Single edits to a minibinder against a bacterial four-helix bundle protein

The site on this bacterial four-helix bundle protein asks a binder to handle two kinds of chemistry at once. Its helices present nonpolar side chains that need to be covered, while an extended tail presents backbone groups that need hydrogen-bond partners, with charged residues scattered around both.

Target sequence: MTLSIEVYRATSRFPVSERYGLTSQVRRAAVSVPSNIAEGFGREDTPDMLRFFRIARGSLFELRTQLLIARKLEFLPADDAPTELIEETDRVLQALIRSLQPDKPRPRHDKHPATTIELEVP

Starting design, an 83-residue minibinder: MKIKLTELSDEQFEALVNGYEKYEKEYKEQGKITGFSLIRSEKNKDKEPLGFVAIDPEGEIYIFLEDKELFELVLKLLRLISN

A model of the two together, with the target as the first chain:
Amino acid sequence: MTLSIEVYRATSRFPVSERYGLTSQVRRAAVSVPSNIAEGFGREDTPDMLRFFRIARGSLFELRTQLLIARKLEFLPADDAPTELIEETDRVLQALIRSLQPDKPRPRHDKHPATTIELEVP
Amino acid sequence: MKIKLTELSDEQFEALVNGYEKYEKEYKEQGKITGFSLIRSEKNKDKEPLGFVAIDPEGEIYIFLEDKELFELVLKLLRLISN
Repeated sequence: MTLSIEVYRATSRFPVSERYGLTSQVRRAAVSVPSNIAEGFGREDTPDMLRFFRIARGSLFELRTQLLIARKLEFLPADDAPTELIEETDRVLQALIRSLQPDKPRPRHDKHPATTIELEVP
Repeated sequence: MKIKLTELSDEQFEALVNGYEKYEKEYKEQGKITGFSLIRSEKNKDKEPLGFVAIDPEGEIYIFLEDKELFELVLKLLRLISN
């Protein structure tokens, strides 16, 4: 289950009074994560790609804080799926950024046959 | 928008690195792609690229990677954010 879908599902139970408040803000941040990652892959060079990946990390930090607020206000249960997905997404995104940055050693790889996987991004 | 991720064999990647300008030119002339870029490590810009990205006329993004660890990271990321 993807990050954006889980955030929309979790926020569907927020009070109606938050429709144009916290609910809107959380959902906007959730969509910004995949949008900036896709934008990064569409850029012309790696430095510009990394810039967009870091913007996507900013959206993950925003999500983390907003969902913490929602939990403190009891809009969400203590154990919620989006929080786990936010942390895993940020961990993977950080590792990707580090693999392309100047100060990150690149592990050696083995030869392997070609593999193709098709994924749809919002 | 769809993103397609392909792990290239060493031979396919080496051929691409050695001829990518020709492939880019031919595919653009045939209307098969509208954008193309190389993925390089910022550590050493003179070393071989780690992969490339092509964009087709419908805006679909095609990512081709040779490095298995990079491929696995990108695959994990896309699975977490895709629909």

All structures and changes in binding described here come from computation, not from experiment. Each step makes one edit to the template, meaning the best design so far, and is compared with it. In the starting model, the binder's first strand pairs with the target's tail from Thr115 to Val121, and its second helix lies against target residues including Ile37, Phe41, Val92 and Leu96.

Leu50Met, in the binder's third strand, is predicted to be tolerated. Leucine rests against target Arg106, and methionine keeps that contact while also reaching target Leu100. Elsewhere, binder Ile3 loses touch with target Ala38, and a few small contacts appear. Both side chains are nonpolar and similar in size, which may explain why the exchange makes little difference. The template keeps Leu50.

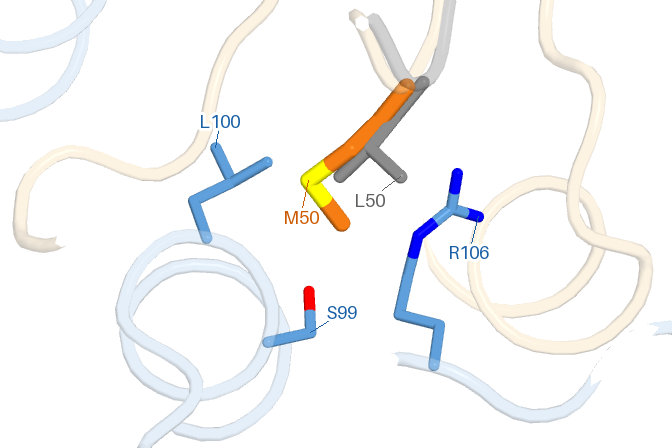
Leu50Met beside target Ser99, Leu100 and Arg106, with the old side chain in gray, the new one in orange and the target's residues in blue. Each close-up shows one of several predicted models, with close polar atoms joined by dashes; the text follows the consensus of the predictions, so the two can differ.

Asn83Asp, at the binder's C-terminus, leaves predicted binding about where it was. Asparagine lies against target Pro122 and shares a backbone hydrogen bond with target Glu120. Aspartate gives up both and only grazes target Thr2 and Ile5. Chain ends are often mobile, so these terminal contacts may be worth little. The edit is not carried forward.

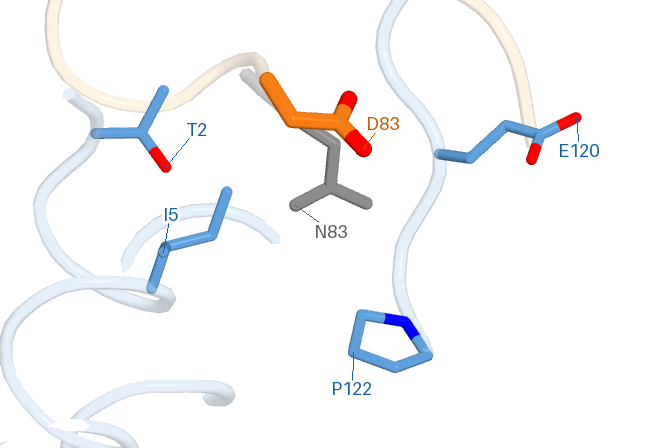
Asn83Asp with target Thr2, Ile5, Glu120 and Pro122.

Leu8Asn, in the loop after the binder's first strand, is predicted to be severely damaging. Leucine has no lasting contact with the target, and asparagine merely brushes target Ala114, so the contacts do not explain the loss. One possibility is that leucine supports the binder's own fold and holds the strand in place, a job poorly suited to a small polar amide. Leu8 stays.

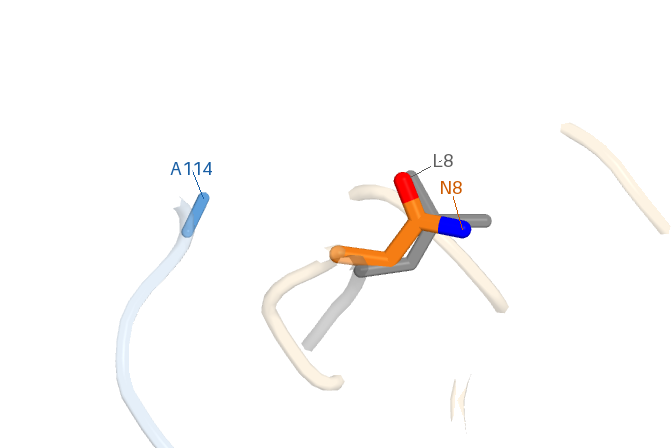
Leu8Asn near target Ala114.

For Met1Gln, at the start of the first strand, the prediction is a large loss in binding. Methionine sits against target Ala38, and its backbone hydrogen-bonds to target Val121. Glutamine does neither and touches target Leu119 instead. The whole binder shifts, separating binder Ile3 from target Ala38 and binder Ile55 from target Gly42. Glutamine is nearly as long as methionine but has a polar tip, which suggests that nonpolar character helps seat this end of the strand. The template is unchanged.

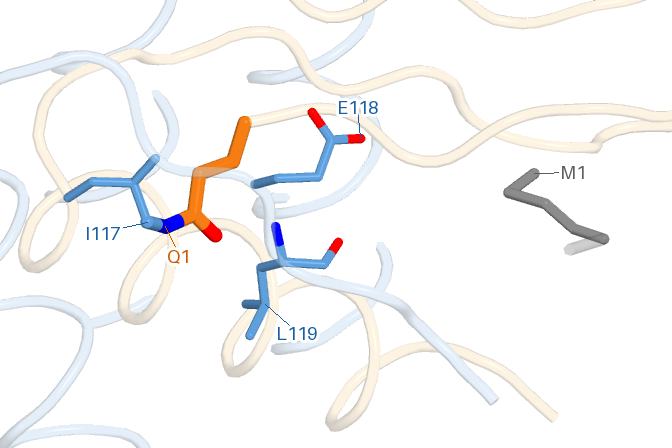
Met1Gln with target Ile117, Glu118 and Leu119, the old binder laid onto the new pose.

Lys76Val, in the binder's second helix, is predicted to be damaging. Both residues lie against target Val92, and no other contact changes, so the cause is not directly visible. Valine branches close to the backbone and is generally less suited to a helix than lysine. It also removes a positive charge near target Glu88, although the template shows no salt bridge there. Either effect could contribute, and Lys76 is retained.

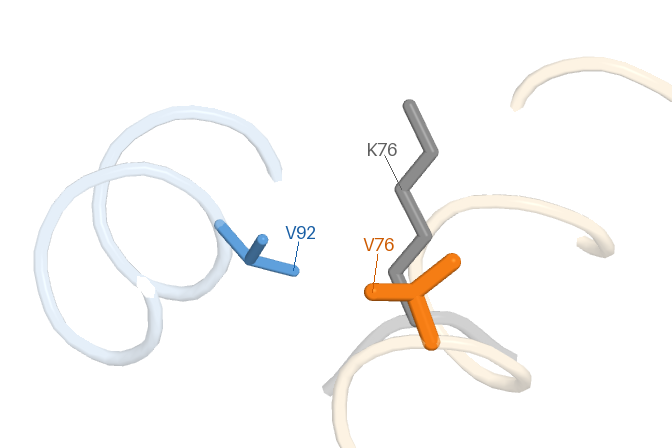
Lys76Val against target Val92.

With Leu70Ile, earlier in the same helix, the computed binding hardly moves. The side chain trades its contact with target Leu100 for one with target Ser99. Binder Leu73 picks up target Leu96, while binder Ile3 loses target Ala38. The two isomers have the same nonpolar bulk, and this part of the interface appears able to accommodate either shape. Leucine remains in the template.

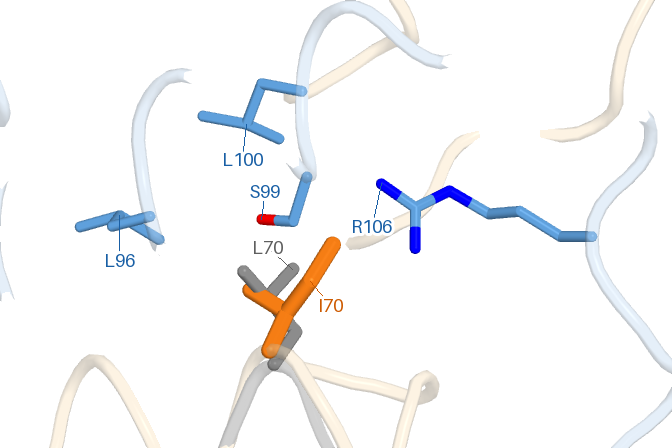
Leu70Ile among target Leu96, Ser99, Leu100 and Arg106.

Arg40Tyr, in the loop after the binder's second strand, has a damaging effect on predicted binding. The hydrogen bond from this residue's backbone to target Thr46 survives. Further away, binder Ile55 loses contact with target Gly42, and binder Lys76 gains a salt bridge to target Glu88. The local contacts offer no explanation, though a flexible, positive side chain may suit the neighborhood of target Glu44 and Asp45 better than a neutral ring. The edit is dropped.

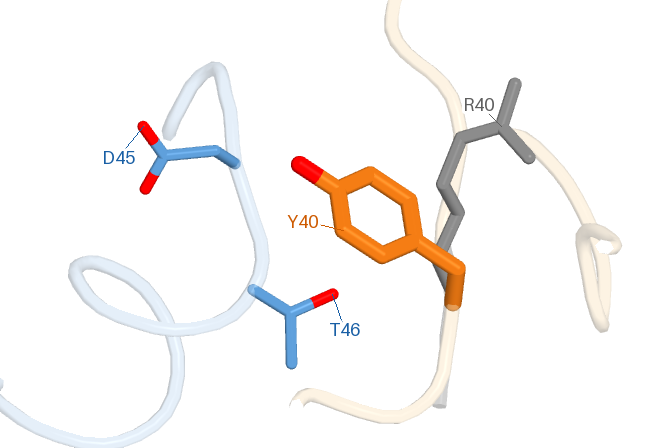
Arg40Tyr next to target Asp45 and Thr46.

Glu7Asn, at the end of the first strand, is predicted to be damaging. Glutamate's backbone hydrogen-bonds to target Thr115, whereas asparagine holds no consistent contact. The binder moves, losing the contacts of its Ile3, Ser37 and Ile55 with target Ala38, Glu44 and Gly42, respectively, and forming new hydrogen bonds from its Leu38 and Lys43. Asparagine is generally a poor strand former, so it may fray the pairing with the tail. The template keeps Glu7.

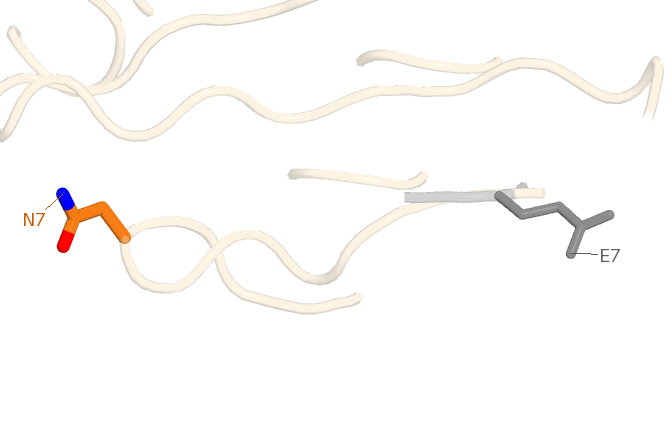
Glu7Asn, with the old binder laid onto the new pose and no target residue close enough to draw.

Glu66Asn, in the loop after the binder's fourth strand, is predicted to be advantageous. Glutamate only skims target His109, and asparagine has no regular partner on the target. The gains lie elsewhere, as binder Ile61 meets target Phe41 and binder Glu42 meets target Thr46. The benefit is therefore probably indirect: asparagine is comfortable in turns, and removing a negative charge may also help the loop settle. The design with Asn66 becomes the template.

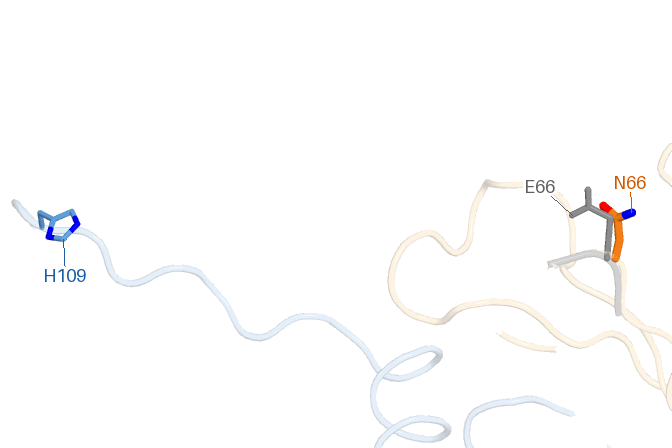
Glu66Asn near target His109.

Ile63Phe, in the fourth strand, proves strongly damaging in the prediction. Isoleucine lies against target Phe41, and phenylalanine keeps that contact while extending to target Met49. Binder Met1 and Ile3 also gain nonpolar contacts. However, the hydrogen bond from binder Ser37 to the backbone of target Arg43 disappears, as does the backbone bond between binder Glu42 and target Leu100. The ring is probably too bulky for this space and displaces its neighbors, a cost that the added packing does not repay. Ile63 is kept.

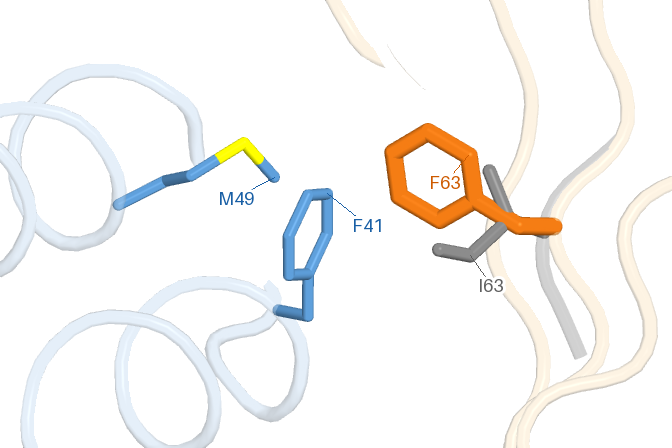
Ile63Phe with target Phe41 and Met49, the old binder laid onto the new pose.

Lys43Asn, in the loop after the second strand, is predicted to be tolerated. In the current template, lysine hydrogen-bonds to the backbone of target Arg98 and Gln101, touches target Ser99, and forms a salt bridge with target Asp103. Asparagine keeps none of these, and neighboring binder Glu42 also loses contacts, while binder Asp10 gains hydrogen bonds to target His109. The gains may offset the losses, or the lysine's polar contacts may be worth little in competition with water. The template retains lysine.

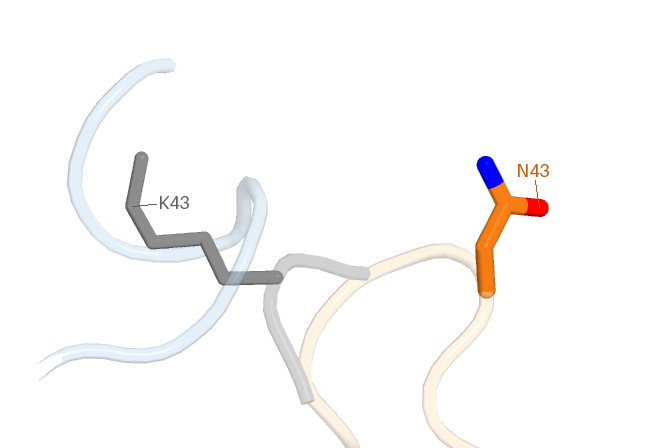
Lys43Asn, with the old binder laid onto the new pose and no target residue near enough to show.

Glu7Arg is computed to be advantageous. In the template carrying Asn66, glutamate has no stable hold on the target. Arginine forms a salt bridge with target Asp110, lies against and hydrogen-bonds to target His112, and restores the backbone bond to target Thr115. Binder Thr6 also gains contact with target Thr116, although the salt bridge between binder Lys43 and target Asp103 is lost. A long side chain that reaches the loop before the target's strand plausibly secures this end of the pairing. Arg7 joins Asn66 in the template.

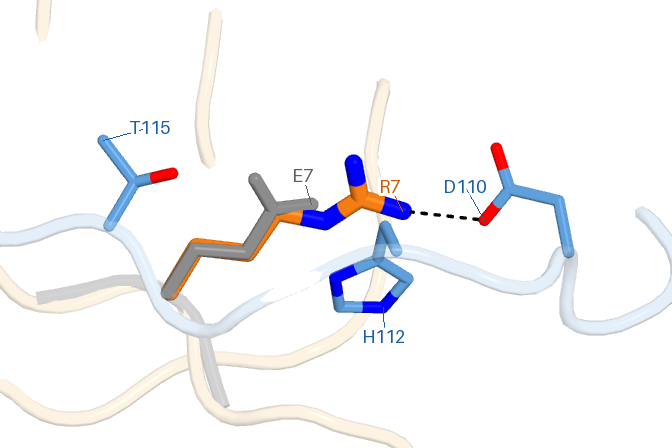
Glu7Arg with target Asp110, His112 and Thr115, the old binder laid onto the new pose.

Arg7Tyr brings no clear change in predicted binding. Tyrosine loses the salt bridge to target Asp110 and the hydrogen bond to target His112, but still lies against that histidine and keeps the backbone bond to target Thr115. A positive charge thus seems dispensable. What arginine and tyrosine share, and what glutamate and asparagine lack in these models, is packing against target His112, which may be the more useful feature. Arginine stays.

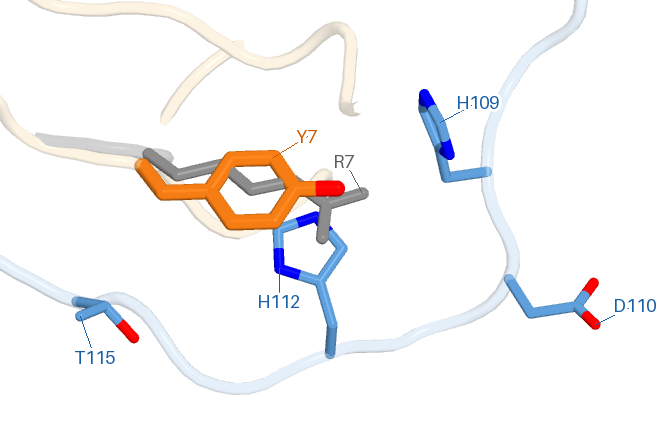
Arg7Tyr among target His109, Asp110, His112 and Thr115.

Ser9Thr, in the loop following the first strand, is predicted to be neutral. Serine makes only glancing contact with target His112 and Ala114, while threonine, with its extra methyl group, sits against target Ala114. Nothing else changes, and the added surface is presumably too small to matter. The edit is not adopted.

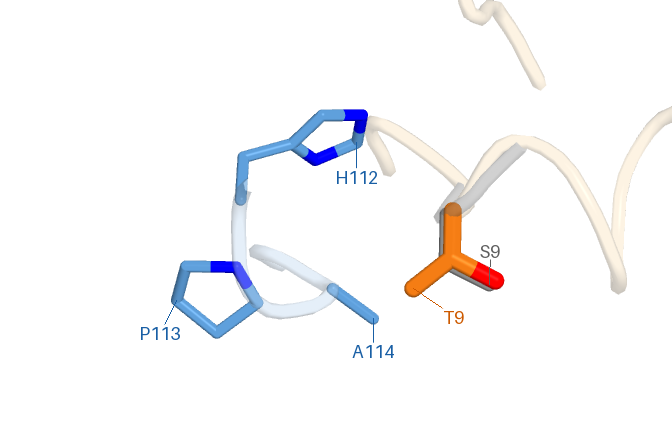
Ser9Thr beside target His112, Pro113 and Ala114.

According to the prediction, Arg40Lys is tolerated. The backbone hydrogen bond to target Thr46 persists, and the only loss is the contact between binder Leu50 and target Arg106. Arginine, lysine and tyrosine all make that backbone bond, yet only tyrosine is predicted to weaken binding. This supports a preference for a long, flexible, positive side chain, without separating charge from shape. The template keeps Arg40.

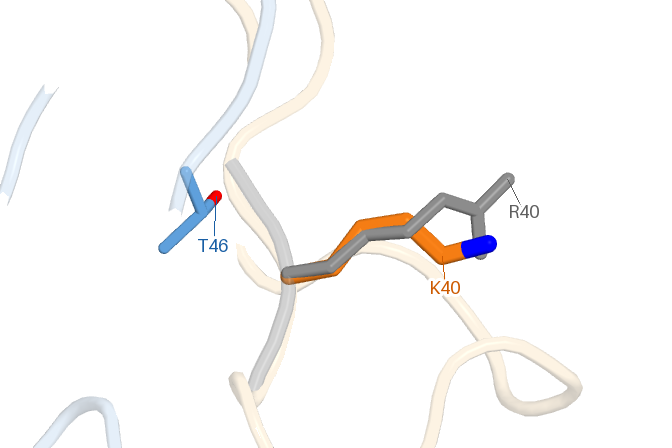
Arg40Lys next to target Thr46.

Leu38Pro, in the second strand, is also predicted to be tolerated. Leucine is in marginal contact with target Thr46, and proline is similarly marginal against target Glu44. Binder Ser37 loses its hydrogen bond to the backbone of target Arg43, and target Leu100 exchanges binder Ile39 and Leu70 for binder Leu50. Proline often disrupts strands, and the contacts do not show why it costs so little here. Leu38 remains.

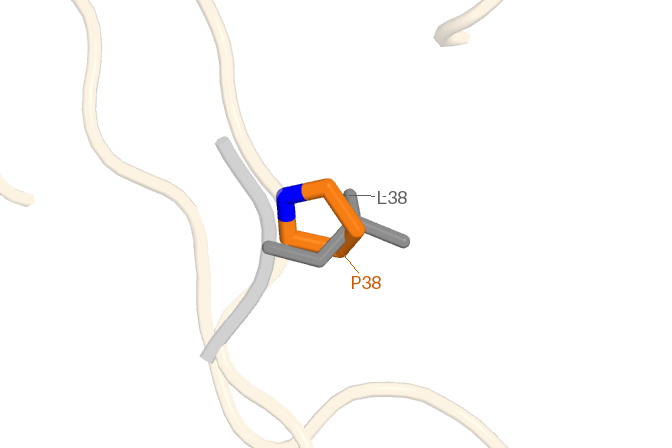
Leu38Pro, with no target residue close enough to be drawn.

The best design overall carries two edits, Glu66Asn and Glu7Arg. It is predicted to bind far better than the starting design, and its interface is modelled with confidence.

Final design: MKIKLTRLSDEQFEALVNGYEKYEKEYKEQGKITGFSLIRSEKNKDKEPLGFVAIDPEGEIYIFLNDKELFELVLKLLRLISN

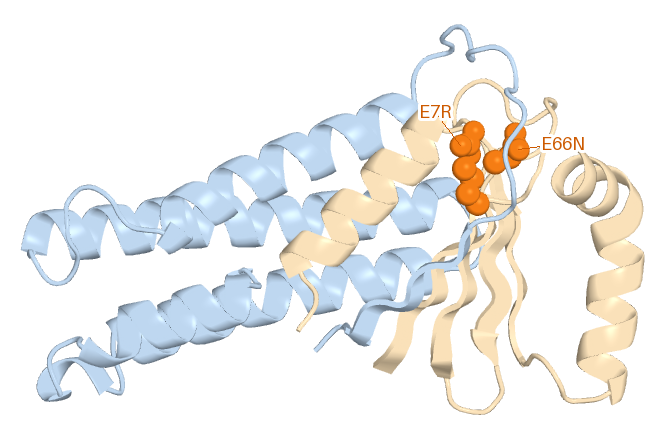
The whole final complex, with the target in pale blue, the binder in pale orange and the side chains that differ from the start as orange spheres.

The predictions favor a binder that pairs a strand with the target's tail, using the backbone of binder residues 1, 3, 5 and 7 to meet target Val121, Leu119, Ile117 and Thr115. That strand does best with nonpolar methionine at position 1 and a large side chain, arginine or tyrosine, at position 7 to lie against target His112. Against the target's helices, the models place binder Ile61, Ile63 and Val74 on target Phe41, and binder Leu77, Leu80 and Ile81 on a surface that includes target Ile37 and Val92. Of these aliphatic positions only 63 is tested, and it prefers isoleucine to a larger ring.

Around this core, the predictions favor arginine or lysine at binder position 40, lysine at 76, and two residues that appear to act without touching the target, Leu8 and Asn66. Binder positions 9, 38, 43, 50, 70 and 83 each accept the one alternative tried. The choices to avoid, on the computed evidence, are polar amides at binder positions 1, 7 and 8, aromatic rings at 40 and 63, and valine at 76.